Biochemist: A phenylalanine juts from a helix of our target, the TusC homolog of Pseudomonas aeruginosa, toward a 65-residue minibinder.

Target: MSQSLLIISRQSPWSGPSAREALDIALAGGAFDLPVGMLFLDDGAFQLAPGQHPAHLQQKDLQANLQALPMFGVDDLYVSARSLRERGLAEERLALAVEVLDDQALRDLLQRYDQVITL

Starting binder: PSYFDRVLSEIRRILVAKGRRPLFEKAARAVDAFAEANGGDPDSPAVVDVMSAVLIFFRLRLLNQ

Computed backbone of the complex, before any changes:
Amino acid sequence: MSQSLLIISRQSPWSGPSAREALDIALAGGAFDLPVGMLFLDDGAFQLAPGQHPAHLQQKDLQANLQALPMFGVDDLYVSARSLRERGLAEERLALAVEVLDDQALRDLLQRYDQVITL
Amino acid sequence: PSYFDRVLSEIRRILVAKGRRPLFEKAARAVDAFAEANGGDPDSPAVVDVMSAVLIFFRLRLLNQ
């Protein structure tokens, strides 16, 4: 059996390269048929914010590339309800289709994966 | 040859030798589609980033199996 991988993406798009690196690892795993899930947590929830504001002329458009997740077979996408609430983000207006999880569901999610990495 | 082509050539050689050509073909289709979605330019920064992750993941997870 293939071992499953959950990637926890915790950083905002503007706080450095970690948000893009988490996406790239998820895409790479999906390309090779690894069962990959992605959880947006803490400031990572800002990656799902609605609207397009190129904050800086020289930064990559992370949200456009997040749309590549399904083409790489990565469909198990999650976000923390508490992280959304603490940041004023409405779950019905997110830029990507994700499952919204409360804290208990998050703890249960972590038990379903063979490996968990956090970026 | 482009970095895109070099990465795919390395992965193809190893996966084919291991009898896993269908896995290579799936990965190649995914990265080809990604490049098309990014202007069809295999040297664009977004494509280079994905190819680097693909190569690293391949070496860490698949080459040592």
């Amino acid at each position: 059996m293939s071992q499953s991988l959950l990637i926890i993406s915790r950083q905002s798009p503007w706080s450095g390269p970690s948000a893009r690196e988490a996406l790239d690892i998820a895409l790479a795993g999906g390309a090779f048929d690894l069962p990959v899930g992605m959880l947006f947590l803490d400031d990572g929830a800002f990656q799902l914010a609605p609207g397009q504001h190129p904050a800086h002329l020289q930064q990559k458009d992370l949200q456009a590339n997040l749309q590549a997740l399904p083409m790489f077979g990565v469909d198990d996408l999650y976000v923390s309800a508490r992280s959304l609430r603490e940041r004023g983000l409405a779950e019905e207006r997110l830029a990507l289709a994700v499952e919204v999880l409360d804290d208990q569901a998050l703890r249960d999610l972590l038990q379903r994966y063979d490996q968990v990495i956090t970026l | 040859p482009s970095y895109f082509d070099r990465v795919l050539s390395e992965i193809r050689r190893i996966l084919v030798a291991k009898g896993r050509r269908p896995l290579f073909e799936k990965a190649a289709r995914a990265v080809d589609a990604f490049a098309e979605a990014n202007g069809g330019d295999p040297d664009s920064p977004a494509v280079v980033d994905v190819m680097s992750a693909v190569l690293i993941f391949f070496r860490l997870r698949l080459l040592n199996q």

Structural biologist: That is target Phe32, initially surrounded by side chains from all three binder helices. Every structure and outcome here is a computed prediction, not a measurement.

Biochemist: Will changing binder lysine 26 to arginine strengthen predicted binding?

Structural biologist: Lys26, on helix 2, pairs with target Asp33 and hydrogen-bonds to the Gly30 backbone. Yes, predicted binding strengthens, making this the working design. Arginine keeps both contacts and adds the target's Ala31 backbone, probably because its broad tip offers more hydrogen-bond donors.

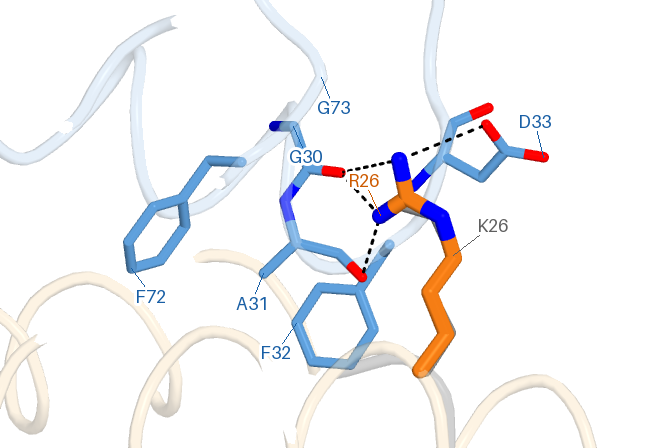
Lysine 26 (gray) to arginine (orange), with target residues including Gly30, Ala31 and Asp33 in blue. Here and below, any dashes link polar atoms that lie close in one sampled model; the description keeps to bonds found in a majority of the models.

Biochemist: Would phenylalanine 58 to tyrosine help or hurt?

Structural biologist: Phe58, on helix 3, rests against target Phe32. The change is predicted to hurt badly. No reliable pose emerges; perhaps the added hydroxyl fits poorly in this greasy spot.

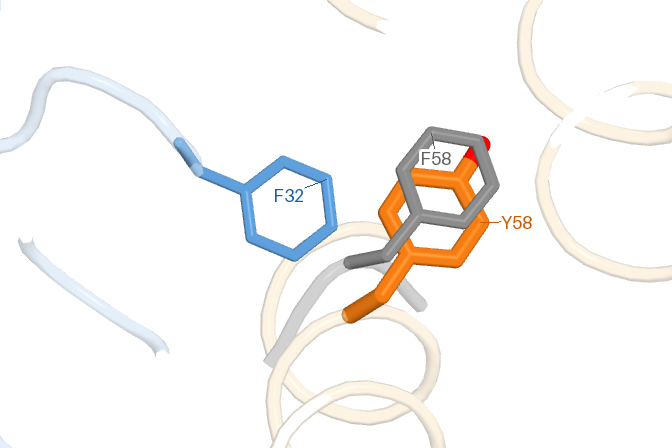
Phenylalanine 58 to tyrosine, beside target Phe32.

Biochemist: What happens to predicted affinity with phenylalanine 57 to isoleucine?

Structural biologist: Phe57 covers target Ala28, Gly29 and Leu34. Predicted affinity falls sharply. The binder has no dependable placement, so this particular sequence may need the ring's reach.

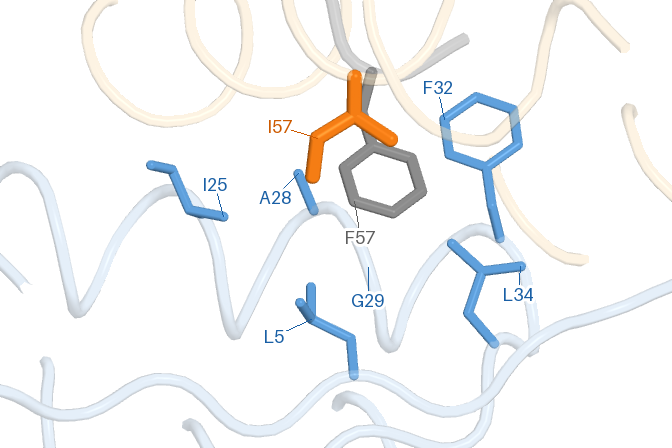
Phenylalanine 57 to isoleucine, near target Ala28, Gly29 and Leu34.

Biochemist: True or false: arginine 61 to tyrosine makes little difference.

Structural biologist: Arg61, late in helix 3, touches target Leu34 and hydrogen-bonds to the Gln3 backbone. False; modelled binding improves, and the change stays. Tyrosine only grazes target Gln115, so contacts don't explain the gain.

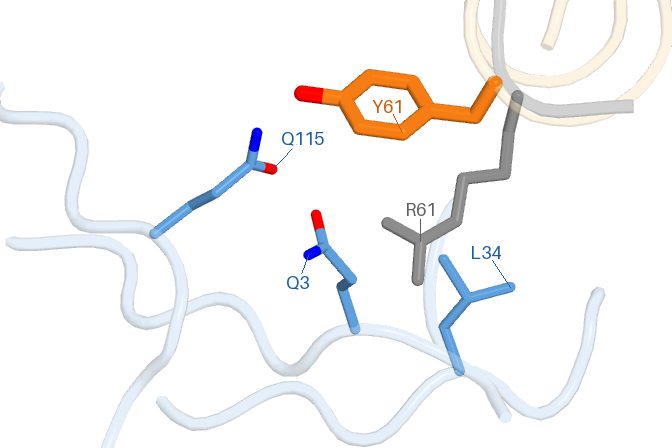
Arginine 61 to tyrosine, near target Gln3, Leu34 and Gln115.

Biochemist: Does combining alanine 30 to lysine, isoleucine 56 to arginine and phenylalanine 57 to isoleucine outperform the working design?

Structural biologist: Ala30 touches target Phe72, Ile56 has no lasting partner, and Phe57 still covers target Ala28, Gly29 and Leu34. It does in the prediction, and all three carry forward. Lys30 adds a salt bridge to target Asp33 and a hydrogen bond to the Gly30 backbone, partly replacing binder Arg26. Arg56 stays free, and Ile57 keeps only target Ala28. The lysine may offset the lost ring, though the binder now also has Tyr61.

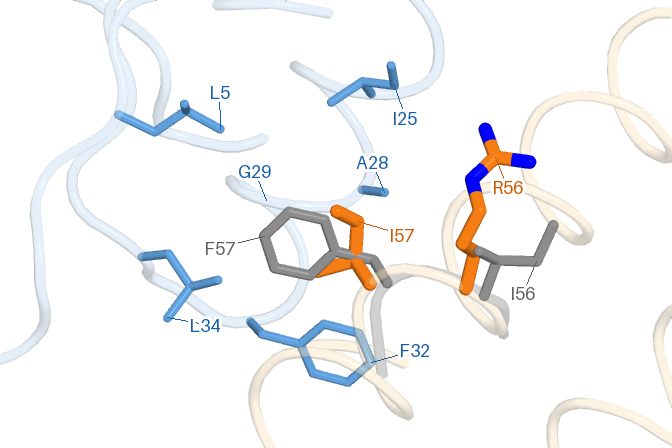
Phenylalanine 57 to isoleucine and isoleucine 56 to arginine, near target Ile25, Ala28 and Phe32.

Biochemist: Will alanine 27 to threonine, valine 50 to leucine and leucine 62 to isoleucine strengthen modelled binding?

Structural biologist: Ala27 touches target Ala31 and Phe32, Val50 skims target Arg20, Asp24 and Leu27, and Leu62 meets target Phe32. Yes, modelled binding is slightly stronger, and this becomes the working design. Thr27 hydrogen-bonds to the target's Ala31 backbone, Leu50 fits against target Leu27 and Phe72, and Ile62 adds target Leu34. Any of these could contribute.

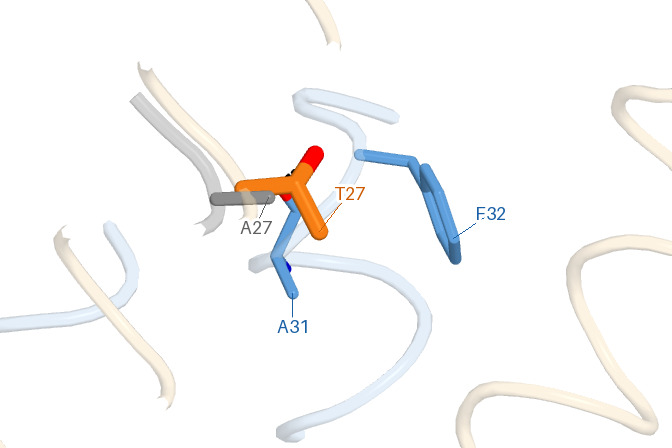
Alanine 27 to threonine, beside target Ala31 and Phe32.

Biochemist: Would lysine 30 to leucine, alanine 53 to histidine and phenylalanine 58 to alanine help or hurt?

Structural biologist: Lys30 bonds to target Gly30 and Asp33, while Ala53 and Phe58 touch target Asp24 and Phe32 respectively. Neither, really, in the prediction, so the working design stands. His53 and Ala58 keep those partners, Leu30 gains target Met71, and binder Leu15 reaches target Phe32, possibly compensating for the lost ring and charge.

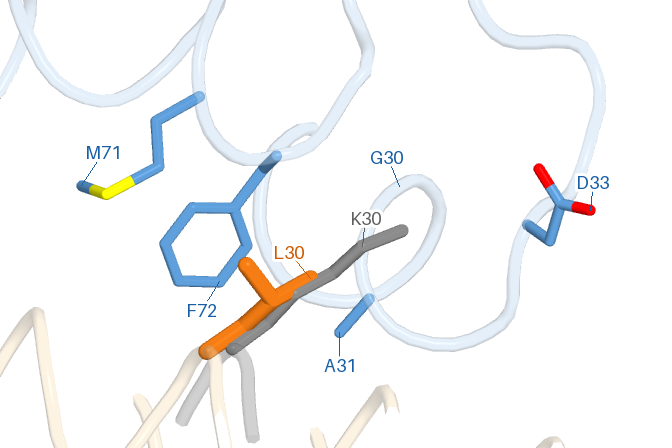
Lysine 30 to leucine, near target Asp33, Met71 and Phe72.

Biochemist: How does predicted affinity respond to lysine 30 to tyrosine, alanine 46 to tyrosine and valine 54 to leucine?

Structural biologist: Lys30 has those same bonds, Ala46 brushes target Arg20 and Asn65, and Val54 sits against target Ala28 and Phe32. Predicted affinity falls. Tyr30 loses both bonds, Tyr46 reaches target Arg20 and Asp61, and Leu54 keeps its partners. Leucine at 30 also lacks those bonds, so added bulk may be the problem.

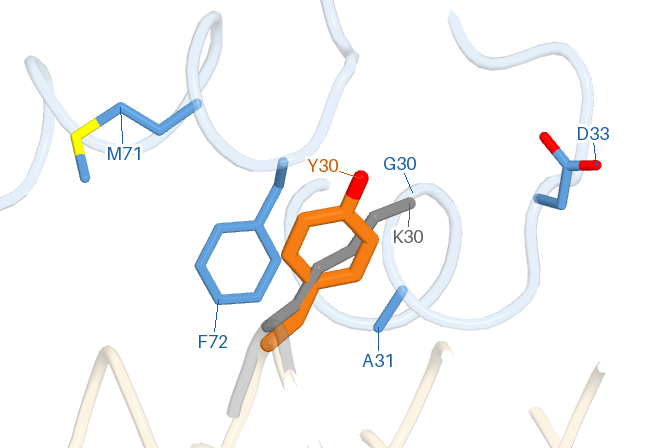
Lysine 30 to tyrosine, near target Ala31, Asp33 and Phe72.

Biochemist: True or false: threonine 27 to valine, asparagine 38 to histidine and valine 54 to threonine together matter little.

Structural biologist: Thr27 bonds to target Ala31, loop residue Asn38 grazes target Asn65, and Val54 touches target Ala28 and Phe32. True, as modelled; none is kept. Val27 loses its hydrogen bond and Thr54 loses target Ala28, while His38 bonds to target Asn65, perhaps balancing them.

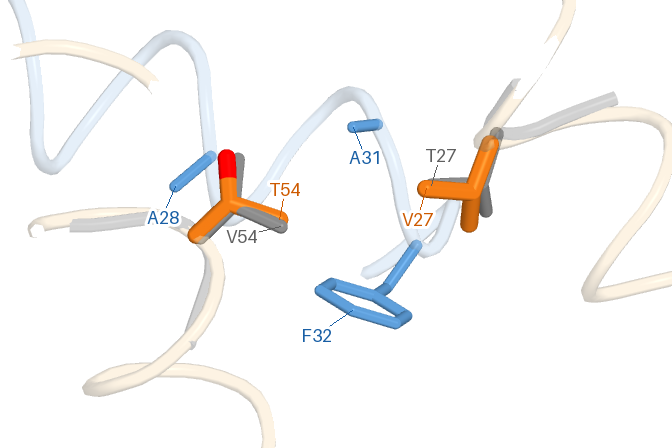
Threonine 27 to valine and valine 54 to threonine, near target Ala28, Ala31 and Phe32.

Biochemist: Does a design with leucine 50 to tyrosine, isoleucine 57 to leucine and isoleucine 62 to methionine outperform the working design?

Structural biologist: Leu50 touches target Leu27 and Phe72; both isoleucines flank target Phe32. No, it is predicted to underperform. Met62 keeps its contacts, but Leu57 leaves target Phe32, and both Tyr50 and binder Phe34 lack contact with target Phe72. Looser packing around those target rings may be responsible.

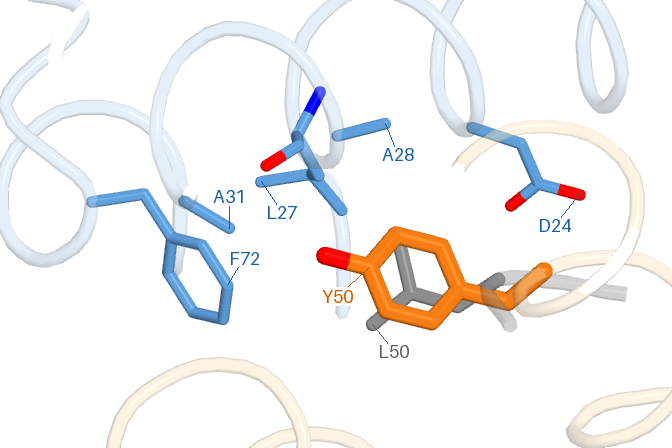
Leucine 50 to tyrosine, near target Asp24, Leu27 and Phe72.

Biochemist: Will asparagine 38 to leucine, alanine 53 to arginine and phenylalanine 58 to tryptophan tighten predicted binding?

Structural biologist: The originals lie by target Asn65, Asp24 and Phe32 respectively. No, predicted binding is far weaker. No convincing complex forms; crowding is plausible, but no single change can be blamed.

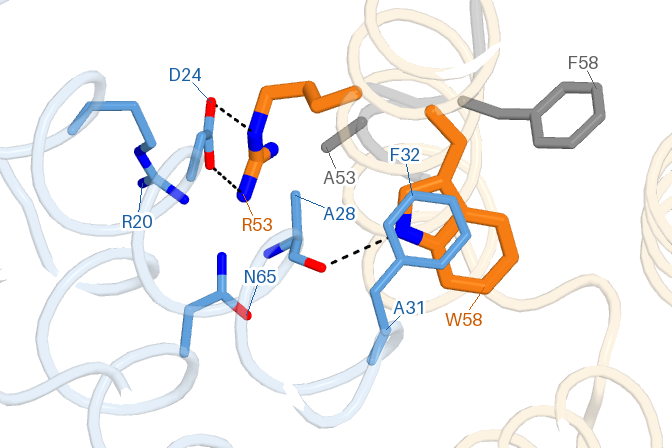
Alanine 53 to arginine and phenylalanine 58 to tryptophan near target Asp24 and Phe32, with the old binder overlaid on the new pose.

Biochemist: Would aspartate 49 to lysine help or hurt?

Structural biologist: Asp49 sits near target Asp24, another negative charge. Neither, by prediction, so aspartate stays. Lysine merely brushes target Arg20 and Asp24, suggesting the repulsion costs little.

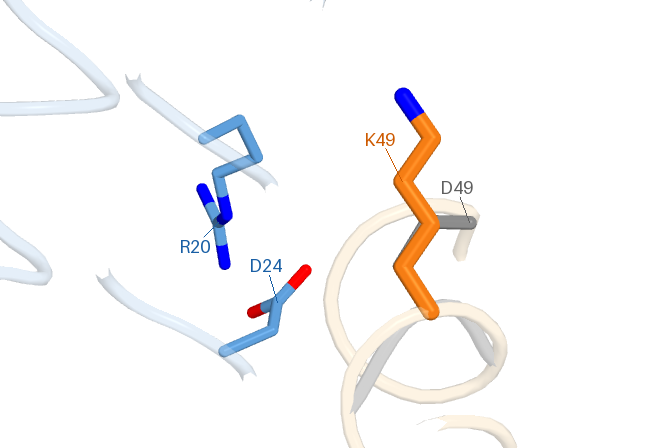
Aspartate 49 to lysine, near target Arg20 and Asp24.

Biochemist: What happens to expected affinity with isoleucine 62 to aspartate?

Structural biologist: Ile62 leans on target Phe32 and Leu34. Expected affinity holds steady, and isoleucine stays. Aspartate finds no stable partner, but binder Leu63 meets target Phe32, possibly standing in.

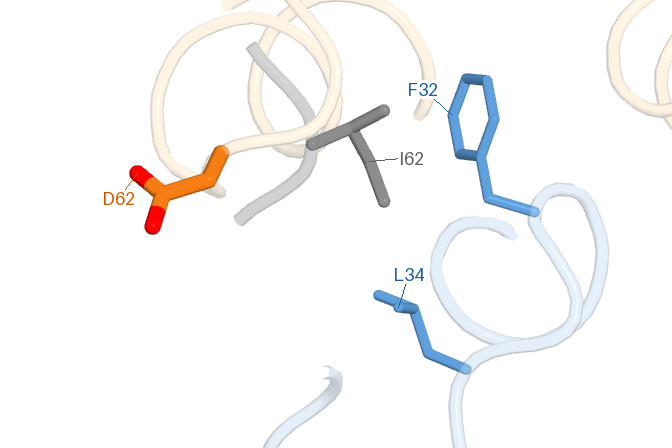
Isoleucine 62 to aspartate, near target Phe32 and Leu34.

Biochemist: True or false: lysine 30 to tryptophan, phenylalanine 34 to leucine and phenylalanine 58 to leucine have little effect.

Structural biologist: Lys30 pairs with target Asp33, Phe34 spans target Leu27, Asn65, Ala68 and Phe72, and Phe58 meets target Phe32. False; predicted binding deteriorates severely. No trustworthy pose remains, perhaps because packing around both target rings is disturbed at once.

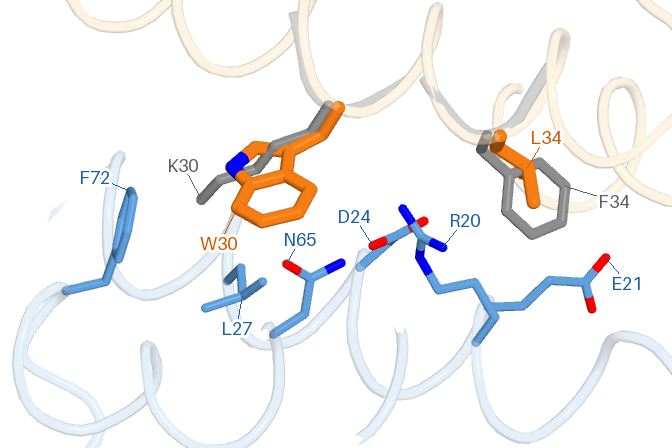
Lysine 30 to tryptophan and phenylalanine 34 to leucine near target Leu27, Asn65 and Phe72, with the old binder overlaid on the new pose.

Biochemist: Does alanine 33 to glycine outperform the working design?

Structural biologist: Ala33, on helix 2, just reaches target Met71. No, predicted performance is on par, and alanine stays. Glycine loses that contact, which probably contributes little.

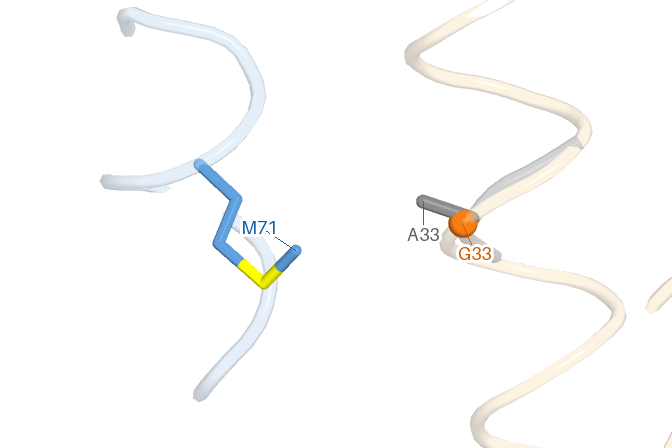
Alanine 33 to glycine, beside target Met71.

Biochemist: Will tyrosine 61 to phenylalanine strengthen computed binding?

Structural biologist: Tyr61 lies across target Gln3, Leu5 and Leu34. No, computed binding is about as strong, so tyrosine stays. Phenylalanine keeps those contacts and adds target Gln115, suggesting the hydroxyl is dispensable.

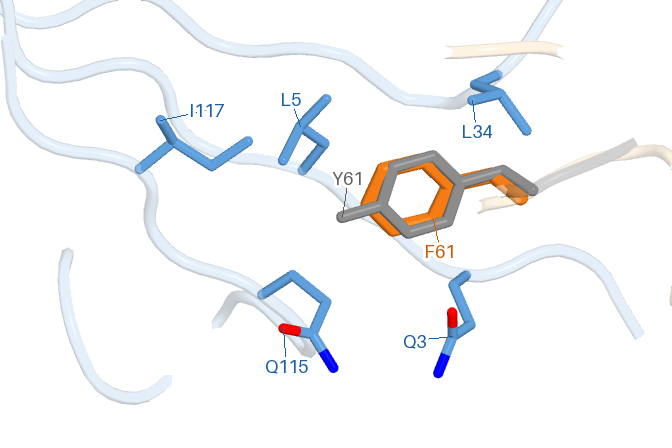
Tyrosine 61 to phenylalanine, near target Gln3, Leu5, Leu34 and Gln115.

Biochemist: Would arginine 56 to isoleucine, tyrosine 61 to threonine and isoleucine 62 to aspartate help or hurt?

Structural biologist: Arg56 grazes target Ile25, while Tyr61 and Ile62 cover the patch around target Leu34. Neither, as modelled; none is adopted. The replacements make little contact, but binder Leu63 again reaches target Phe32 and may compensate.

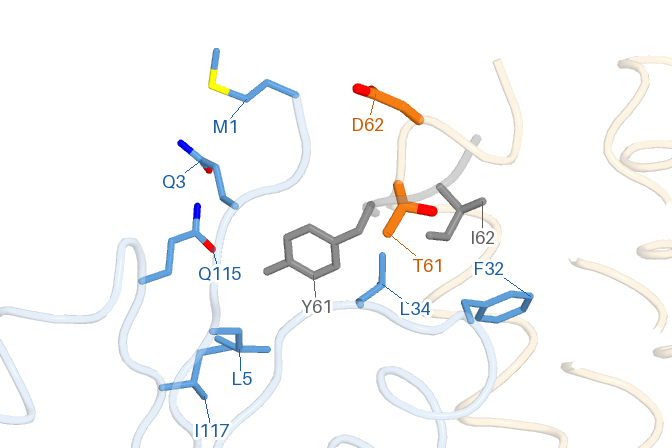
Tyrosine 61 to threonine and isoleucine 62 to aspartate, near target Met1, Phe32 and Leu34.

Biochemist: What happens to predicted affinity with valine 31 to glutamate, valine 54 to aspartate and phenylalanine 58 to tryptophan?

Structural biologist: Val31 skims target Phe72, while Val54 and Phe58 press on target Phe32. Predicted affinity falls steeply. No pose is credible; burying two acids and a larger ring is probably costly.

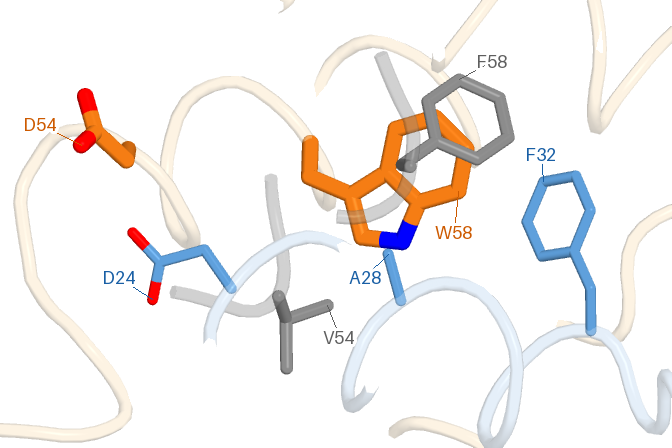
Valine 54 to aspartate and phenylalanine 58 to tryptophan near target Ala28 and Phe32, with the old binder overlaid on the new pose.

Biochemist: Which design ranks best overall?

Structural biologist: The working design with Arg26, Thr27, Lys30, Leu50, Arg56, Ile57, Tyr61 and Ile62, predicted to bind far better than the start.

Its sequence: PSYFDRVLSEIRRILVAKGRRPLFERTARKVDAFAEANGGDPDSPAVVDLMSAVLRIFRLYILNQ

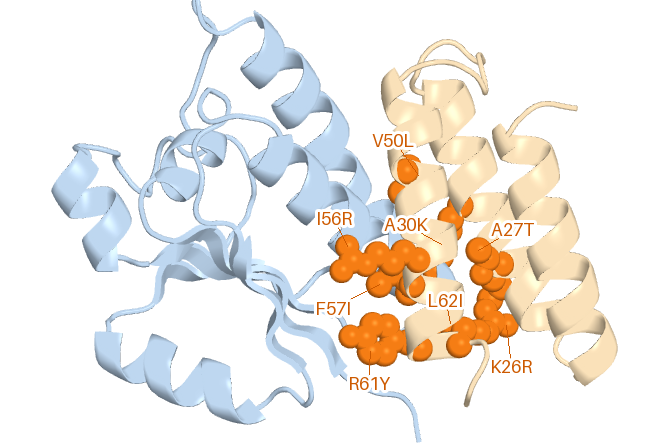
The final complex, target pale blue and binder pale orange, with side chains that differ from the start as orange spheres.

Biochemist: What does this target want from a binder?

Structural biologist: The predictions favor a largely hydrophobic cradle for target Phe32, built from binder positions 11, 23, 27, 54, 57 and 58, with binder Phe34 and Leu50 covering target Leu27 and Phe72. They also favor arginine at 26, facing target Asp33 and the nearby backbone; lysine fits at 30 but seems replaceable. At binder position 61 an aromatic ring is preferred to arginine, while 33, 49 and 62 tolerate the single changes tried.

They disfavor anything larger than phenylalanine at binder position 58, although alanine passes in one combination, and shrinking 57 succeeds only alongside other changes. Acids at 31 and 54 and bulky rings at 30 or 50 also look best avoided, though that evidence comes only from combined changes.